# Designing an antibody Fv against a PadR family regulator

The target is a PadR family transcriptional regulator from Flavobacteriaceae.

Target sequence, whose residues carry no prefix: MQTKKEFLSGTLTTIILSLLKEQGKMYGYEICQLTKKRTNNEIVLTMGAIYPALHKLEKKGYICSSKAEFNGRMRKYYSLNPESSPEIKDQIESLLHFSNHLISILQPAINPNK

Starting heavy (H:) and light (L:) chains, each numbered sequentially: VH: EVKLEESGGGLVQPGGSMKLSCAASGFTFSDLPFDWVRQSPEKGLEWVAEIQTKDLSYAIHYAESVKGRFTVSRDDSKSSVYLQMNSLRAEDTGIYYCSGLPLAYWGQGTLVTVSA VL: QVVLTQSPGIMSASPGEKVTITCSASSSGGIIYWFQQKPGTSPKLWIYSTSNLVSGVPARFRGSGSGTSYSLTISRMEAEDAATYYCQQDSNNIATFGGGTKLEIK

In silico complex, binder last:
């Protein structure tokens, strides 16, 4: 619970960017649901965590929001800003690279040879 | 996570008025739209009203059956949504739910009984 | 406005039986949501955007359909699946629910 939130604090914006890159336009609830599904409920993003992260990404210019009728209601949806595509790719790749290094450090600790 | 709690229900005579409240626990209240939905044995679930976020100019929509009689409002500083119900009729009897985003989060409901 | 007609109104199923609940819309082009409700509790969003299971919903559930015809399917009925199911659609900023289908276990 608290431990998983601590792991997410440095990666949440990159997770959002990755899902938007894959899916295109998304509503905040959809981001939460897709993250849960992809990680077999091991990574749970609350609505309270998502909206501050979305606001930060919008301020940086990495995502845009649109106000439109979608599926029969006026809603606010988010999509990647195409003008930030190189920065977004770099951020995703940097996290992937870091995660591979973490795996290299952590795997010996849980699978000691004997 | 968003928690919703309705209150203000009870017994009221036809033609009377009542105000329902929905208190939300959530640090993103101002980012969420909210709906009122009611339920009776005769009609099942029936949508009543929506109120949008500030970003969408607090736009409001009502079911035809309640237009002109009900008024939805919100106070973002109090994390609360309200439903003012006037000119109540017997067919307005039911459990009233506050729901957010749309219809993903639900409170426990509050019972409104309109009876002579 | 859109009218949603659910069928059947009530049904029973034995454990392991395939269950199909239908929802017909009076006009085309909508997205259907499904809700599960058990007695004494609030409705729960069960399937969103026609076919996406809410996290935690068992994989035996499936939502499908397009145009005016939609369905909720349970591949193998379990006792805990007994509940009332509602379809719902948004159109022109108005939400509409179907009449509900009460699913009972035999």
């Amino acid at each position: 619970m608290q431990t998983k939130k601590e792991f997410l604090s440095g990666t949440l914006t990159t997770i959002i960017l990755s899902l938007l890159k894959e899916q295109g336009k998304m509503y905040g609830y959809e981001i939460c649901q897709l993250t849960k599904k992809r990680t077999n409920n091991e990574i749970v993003l609350t609505m309270g965590a998502i909206y501050p992260a979305l606001h930060k990404l919008e301020k940086k210019g990495y995502i845009c929001s649109s106000k439109a009728e979608f599926n029969g209601r006026m809603r606010k949806y988010y999509s990647l800003n195409p003008e930030s595509s190189p920065e977004i790719k770099d951020q995703i790749e940097s996290l992937l690279h870091f995660s591979n290094h973490l795996i290299s450090i952590l795997q010996p600790a849980i699978n000691p040879n004997k | 996570e968003v928690k919703l709690e309705e209150s203000g229900g009870g017994l009221v005579q036809p033609g009377g008025s009542m105000k329902l409240s929905c208190a939300a626990s959530g640090f993103t209240f101002s980012d969420l739209p909210f709906d009122w939905v009611r339920q009776s044995p005769e009609k099942g679930l029936e949508w009543v009203a929506e109120i949008q976020t500030k970003d969408l100019s607090y736009a409001i929509h009502y079911a035809e059956s309640v237009k002109g009689r009900f008024t939805v409002s919100r106070d973002d500083s109090k994390s609360s949504v309200y439903l003012q119900m006037n000119s109540l009729r017997a067919e307005d009897t039911g459990i009233y739910y506050c729901s957010g985003l749309p219809l993903a989060y639900w409170g426990q409901g509050t019972l409104v009984t309109v009876s002579a | 406005q859109v009218v949603l007609t659910q069928s059947p109104g009530i049904m029973s199923a034995s454990p392991g039986e395939k269950v199909t609940i239908t929802c017909s819309a009076s006009s085309s082009g909508g997205i259907i949501y499904w809700f599960q409700q058990k007695p004494g509790t609030s409705p729960k969003l069960w399937i969103y955007s026609t076919s996406n299971l809410v996290s935690g919903v068992p994989a035996r559930f499936r939502g499908s359909g397009s145009g005016t015809s939609y369905s909720l399917t349970i591949s193998r009925m379990e006792a805990e699946d007994a509940a009332t199911y509602y379809c719902q659609q948004d159109s022109n900023n108005i939400a509409t629910f179907g009449g509900g289908t009460k699913l009972e276990i035999k």

Every structure and every shift in binding described here is computed, and none has been checked by experiment.

## Mutant 1

What happens when the starting design takes H:D35S, H:L101A, H:Y105F and L:D90Q?

Result: The mutant comes out far behind in the prediction, with no reliable binding pose. In the incumbent, H:Asp35 and L:Asp90 form salt bridges with Arg73, while H:Leu101 rests on Tyr27 and H:Tyr105 on Met47. Removing two acids from one arginine may be costly, but no change is tested alone.

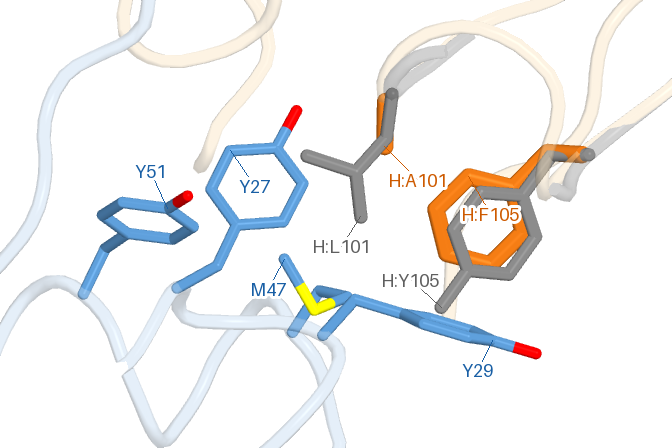
H:L101A and H:Y105F are overlaid on the earlier pose near Tyr27, Tyr29, Met47 and Tyr51, with old side chains gray, new ones orange and target residues blue. Only one of the repeated predictions is pictured each time, with dashes for its possible hydrogen bonds; some don't hold up in repeat predictions, and the text doesn't count them.

## Mutant 2

How do H:D35L, H:L101F, L:Y48R and L:S55G fare together?

Result: Binding is much less likely, by the model, which cannot place the antibody with confidence. Leucine cannot replace H:Asp35's salt bridge. Also replaced are framework L:Tyr48, which lay against Tyr29 and Gln33, and L:Ser55, which hydrogen-bonded to Asn41. Any of the four changes could contribute.

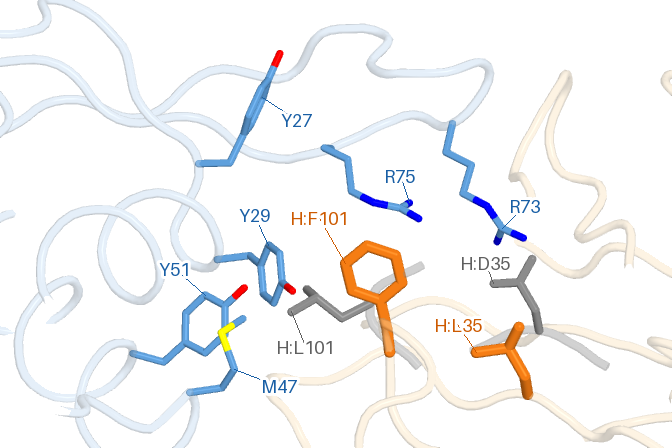
H:L101F and H:D35L are shown with Tyr27, Tyr29, Met47, Tyr51, Arg73 and Arg75.

## Mutant 3

What does H:L56F do in CDR-H2?

Result: It comes out ahead in the prediction and becomes the incumbent. Phenylalanine touches Lys67, Met74 and Arg75, just as leucine did. Its broad ring probably covers the methionine and the long carbon stems of the basic residues more fully.

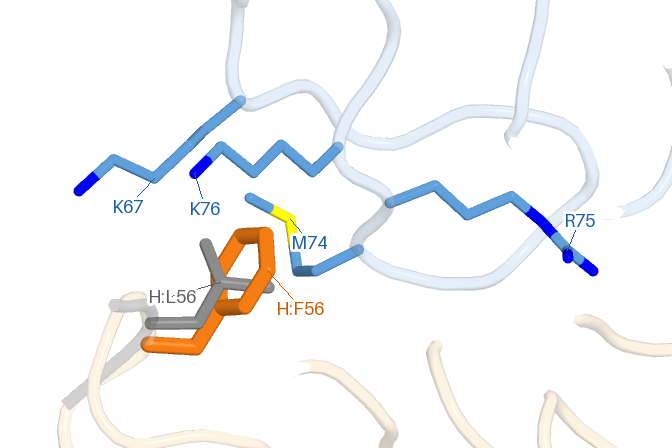
H:L56F is shown with Lys67, Met74, Arg75 and Lys76.

## Mutant 4

What follows from adding H:Q52N, H:L101D, H:P102F and L:I31Y?

Result: This mutant is more likely to bind, by the model, and all four changes carry forward. L:Tyr31 keeps isoleucine's contact with Asn71 and also reaches Phe70. H:Phe102 lies against Arg73 and Arg75, where proline sits in the preceding model, and H:Asn52 preserves the hydrogen bond to Met74's backbone.

H:Asp101 gives up most of leucine's packing on Tyr27, Tyr29 and Met47. The new rings may outweigh that loss, though the credit cannot be divided.

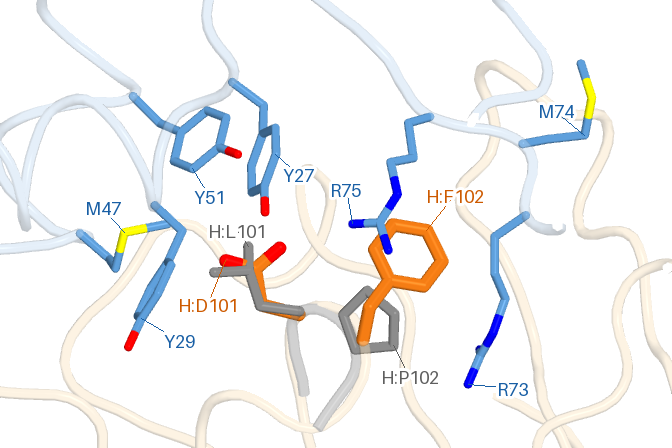
H:L101D and H:P102F are shown with Tyr27, Tyr29, Met47, Tyr51, Arg73 and Arg75.

## Mutant 5

Where do H:F27Y, H:D31G, H:F102Y and H:L103F leave the design?

Result: They leave it far behind in the prediction. In CDR-H1, position 27 loses contact with Gly48, and glycine forfeits H:Asp31's packing on Tyr51 and hydrogen bond to His55. H:Tyr102 gains a bond to Met74's backbone as H:Asn52 loses its own, and H:Phe103 settles against Arg73. The loosened CDR-H1 is a plausible cause.

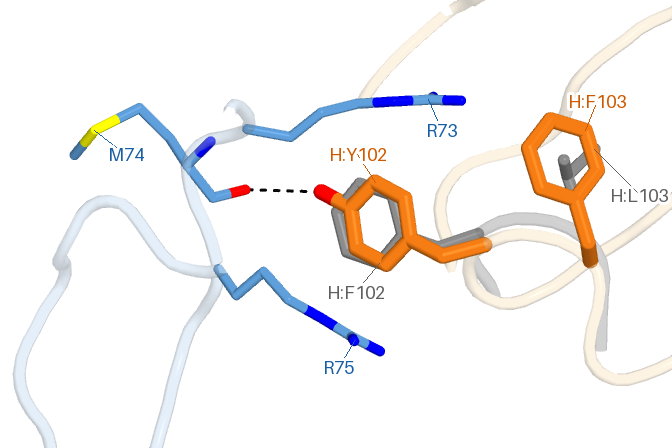
H:F102Y and H:L103F are shown with Arg73, Met74 and Arg75.

## Mutant 6

What comes of H:D35E, H:F102E, L:L53N and L:S91L?

Result: The model rates binding as far less likely and finds no dependable pose. Both light-chain residues were only grazing the target. The glutamates offer charge to the arginines, but one lengthens H:Asp35 and the other removes the H:Phe102 ring, so shape may matter as well as charge.

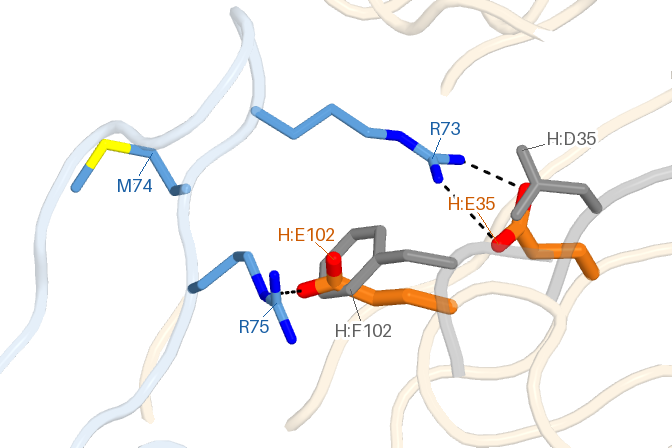
H:F102E and H:D35E are shown with Arg73, Met74 and Arg75.

## Mutant 7

Does L:I32M in CDR-L1 make a difference?

Result: The prediction is about level, so the incumbent stays. Neither isoleucine nor methionine makes lasting contact with the target, which probably explains the indifference.

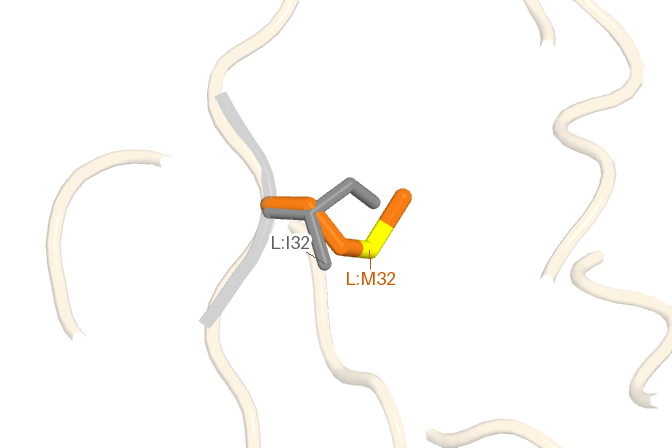
L:I32M is shown with no target residue close enough to draw.

## Mutant 8

How does the model judge H:D55Y, L:Y48D, L:L53I and L:D90L?

Result: It puts them far behind, without a trustworthy pose. H:Asp55 had paired with Lys76, and L:Asp90 with Arg73 and Arg75; neither replacement can form a salt bridge. The L:Tyr48 ring on Tyr29 goes too, so several losses are confounded.

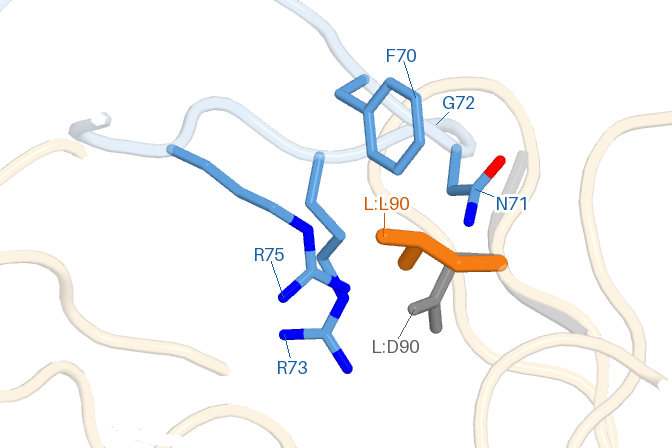
L:D90L is overlaid on the earlier pose with Phe70, Asn71, Gly72, Arg73 and Arg75.

## Mutant 9

What is the effect of H:S57D, L:I32M, L:Y33A and L:S55Y?

Result: The set moves ahead in the prediction and becomes the incumbent. In CDR-L2, L:Ser55 touched Gln33, Lys36 and Asn41. Tyrosine keeps the backbone bond to Gln33, spreads across Lys36, Lys37, Asn40 and Asn41, and hydrogen-bonds to Asn40's side chain and backbone.

That wider footprint may offset two losses: L:Tyr33's bond to Asn71 and L:Asp90's bridge to Arg75. H:Asp57 and L:Met32 make no lasting target contact.

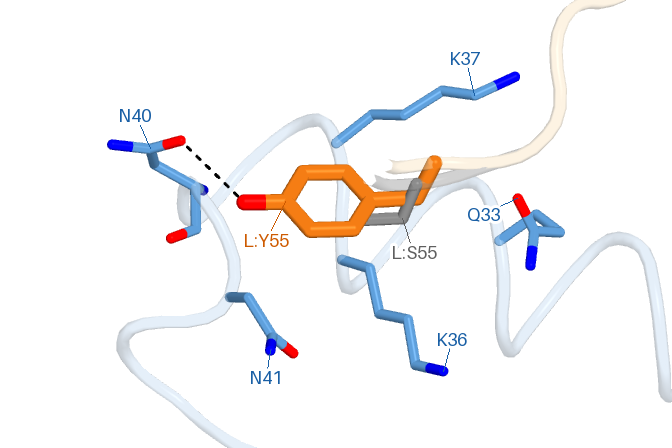
L:S55Y is shown with Gln33, Lys36, Lys37, Asn40 and Asn41.

## Mutant 10

What about H:F27Y, H:F102Y, L:D90N and L:N92A?

Result: Predicted binding hardly moves, and the incumbent remains. L:Asn90 loses the Arg73 salt bridge but keeps its packing and bonds to Asn71's backbone, so the charge is dispensable in this company. H:Tyr27 meets Met47, H:Tyr102 again takes over the Met74 bond from H:Asn52, and L:Ala92 still only skims Gly72.

Both tyrosines also appeared in mutant 5, which shifts suspicion there toward H:D31G or H:L103F.

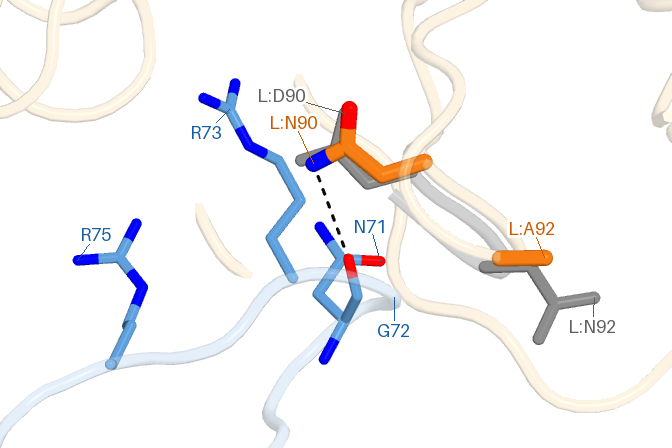
L:D90N and L:N92A are shown with Asn71, Gly72, Arg73 and Arg75.

## Mutant 11

How do H:L32W, H:D101M, L:Y48N and L:N93S compare with the incumbent?

Result: The model calls it roughly a tie, and nothing is kept. H:Met101 packs against Tyr27, Tyr29 and Tyr51, while L:Asn48 gives up most of the tyrosine's contact. H:Trp32 meets Met47 where leucine met Tyr51, and L:Ser93 keeps the backbone bond to Gly72. Gains and losses may cancel.

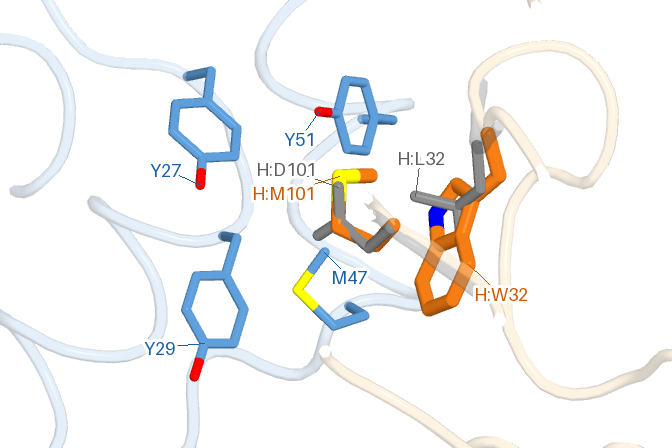
H:D101M and H:L32W are shown with Tyr27, Tyr29, Met47 and Tyr51.

## Mutant 12

What do H:Y105M, L:Y31H, L:D90Y and L:A95W bring?

Result: This mutant falls far behind in the prediction, and its pose is uncertain. It replaces the tyrosines that covered Tyr29 and Met47 (H:Tyr105) and Phe70 and Asn71 (L:Tyr31). It also puts two large rings beside Arg73, one in place of an acid. Crowding is possible, though unproven.

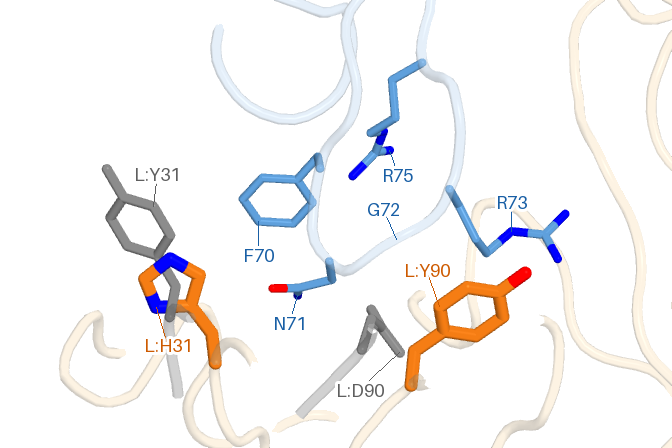
L:D90Y and L:Y31H are shown with Phe70, Asn71, Gly72, Arg73 and Arg75.

## Mutant 13

What does L:Y55L do on its own?

Result: By the model, binding becomes much less likely. Leucine retains Gln33, Lys36 and Asn41 but loses Lys37 and both hydrogen bonds to Asn40, and L:Leu53 loses its backbone bond to Lys37. The site appears to reward tyrosine's reach and hydroxyl, which serine and leucine cannot supply together. This supports a role for L:S55Y in mutant 9.

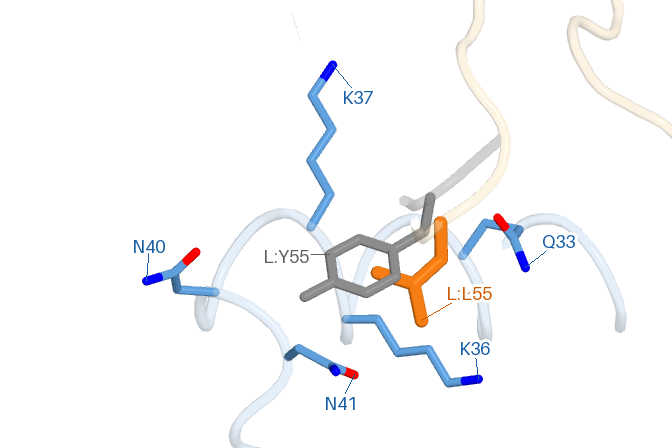
L:Y55L is shown with Gln33, Lys36, Lys37, Asn40 and Asn41.

## Mutant 14

Does L:N93S matter by itself?

Result: The prediction is essentially unchanged, and asparagine stays. This CDR-L3 position bonds to Gly72 backbone to backbone, which either residue can do.

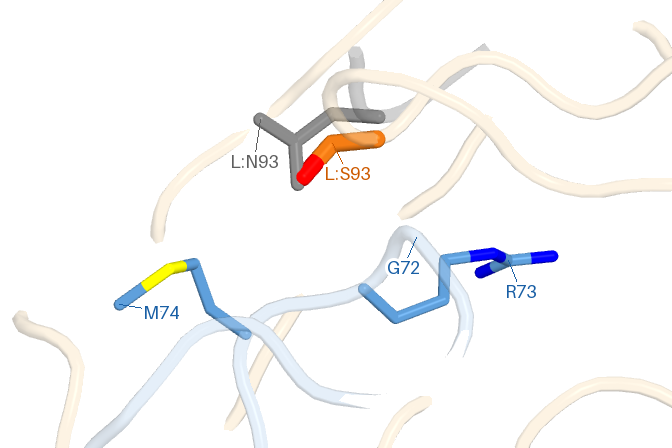
L:N93S is shown with Gly72, Arg73 and Met74.

## Mutant 15

What happens with H:T28S in CDR-H1?

Result: It draws level in the prediction and is not adopted. Threonine brushes Met47, Gly48 and Tyr51, whereas serine rests on Tyr51. The lost methyl group seems to count for little.

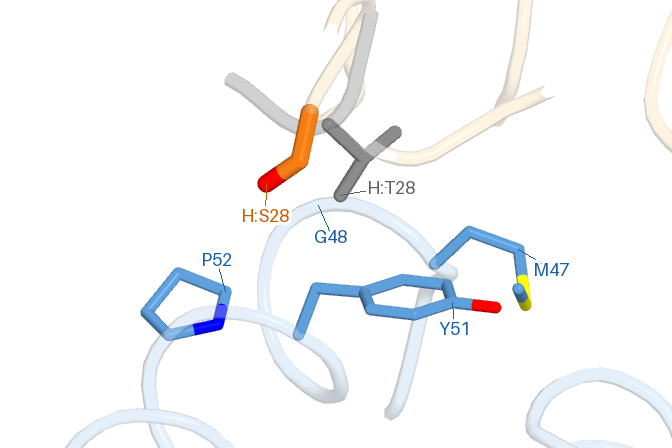
H:T28S is shown with Met47, Gly48, Tyr51 and Pro52.

## Mutant 16

How does H:D55Y fare alone?

Result: Binding is about as likely as before, by the model, so aspartate stays. Tyrosine keeps the backbone bond to Lys67 and trades the Lys76 salt bridge for packing on both lysines, while H:Asn52 loses its Met74 bond. Packing may compensate for charge here, and this change alone seems unable to explain mutant 8.

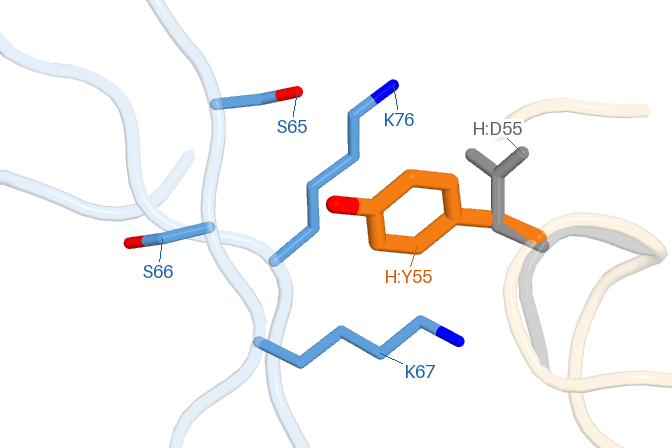
H:D55Y is shown with Ser65, Ser66, Lys67 and Lys76.

## Mutant 17

What does L:N92E do in CDR-L3?

Result: It comes out neither ahead nor behind in the prediction, and the incumbent stands. Asparagine skims Gly72, and glutamate skims Gly72 and Glu69, probably too lightly for the like charges to matter.

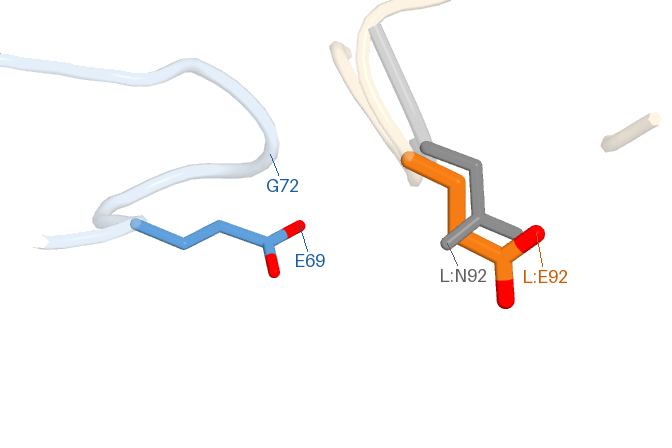
L:N92E is shown with Glu69 and Gly72.

## The best design

Mutant 9 is the best overall, far ahead of the start in the prediction and with a confidently modelled interface. It carries H:Q52N, H:L56F, H:S57D, H:L101D, H:P102F, L:I31Y, L:I32M, L:Y33A and L:S55Y.

Its sequences are: VH: EVKLEESGGGLVQPGGSMKLSCAASGFTFSDLPFDWVRQSPEKGLEWVAEINTKDFDYAIHYAESVKGRFTVSRDDSKSSVYLQMNSLRAEDTGIYYCSGDFLAYWGQGTLVTVSA VL: QVVLTQSPGIMSASPGEKVTITCSASSSGGYMAWFQQKPGTSPKLWIYSTSNLVYGVPARFRGSGSGTSYSLTISRMEAEDAATYYCQQDSNNIATFGGGTKLEIK

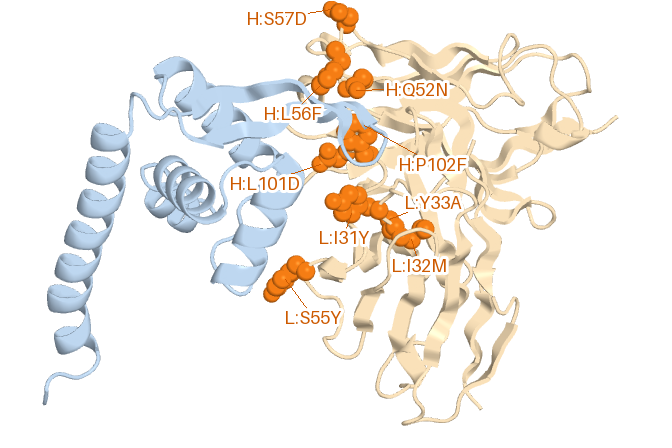
The final complex shows the target in pale blue, the binder in pale orange and side chains that differ from the start as orange spheres.

## What this target wants

The predictions most clearly favor two aromatic residues, each supported by a single change: H:Phe56 over Lys67, Met74 and Arg75, and L:Tyr55 reaching Asn40. With less direct evidence, they favor rings at H:102 against Arg73 and Arg75, at L:31 against Phe70, and at H:105 against Tyr29 and Met47.

Around Arg73, the modelled interface uses H:Asp35, H:Glu50 and a small polar residue at L:90, aspartate or asparagine. H:Asp31 holds His55. There is more freedom at H:28, H:55, L:32, L:92 and L:93, where the single changes tried make little predicted difference.

The predictions argue against leucine at L:55. They also suggest avoiding replacements of H:Asp35, glycine at H:31 and bulky residues at L:90, although those appear only in groups of changes that fall far behind together.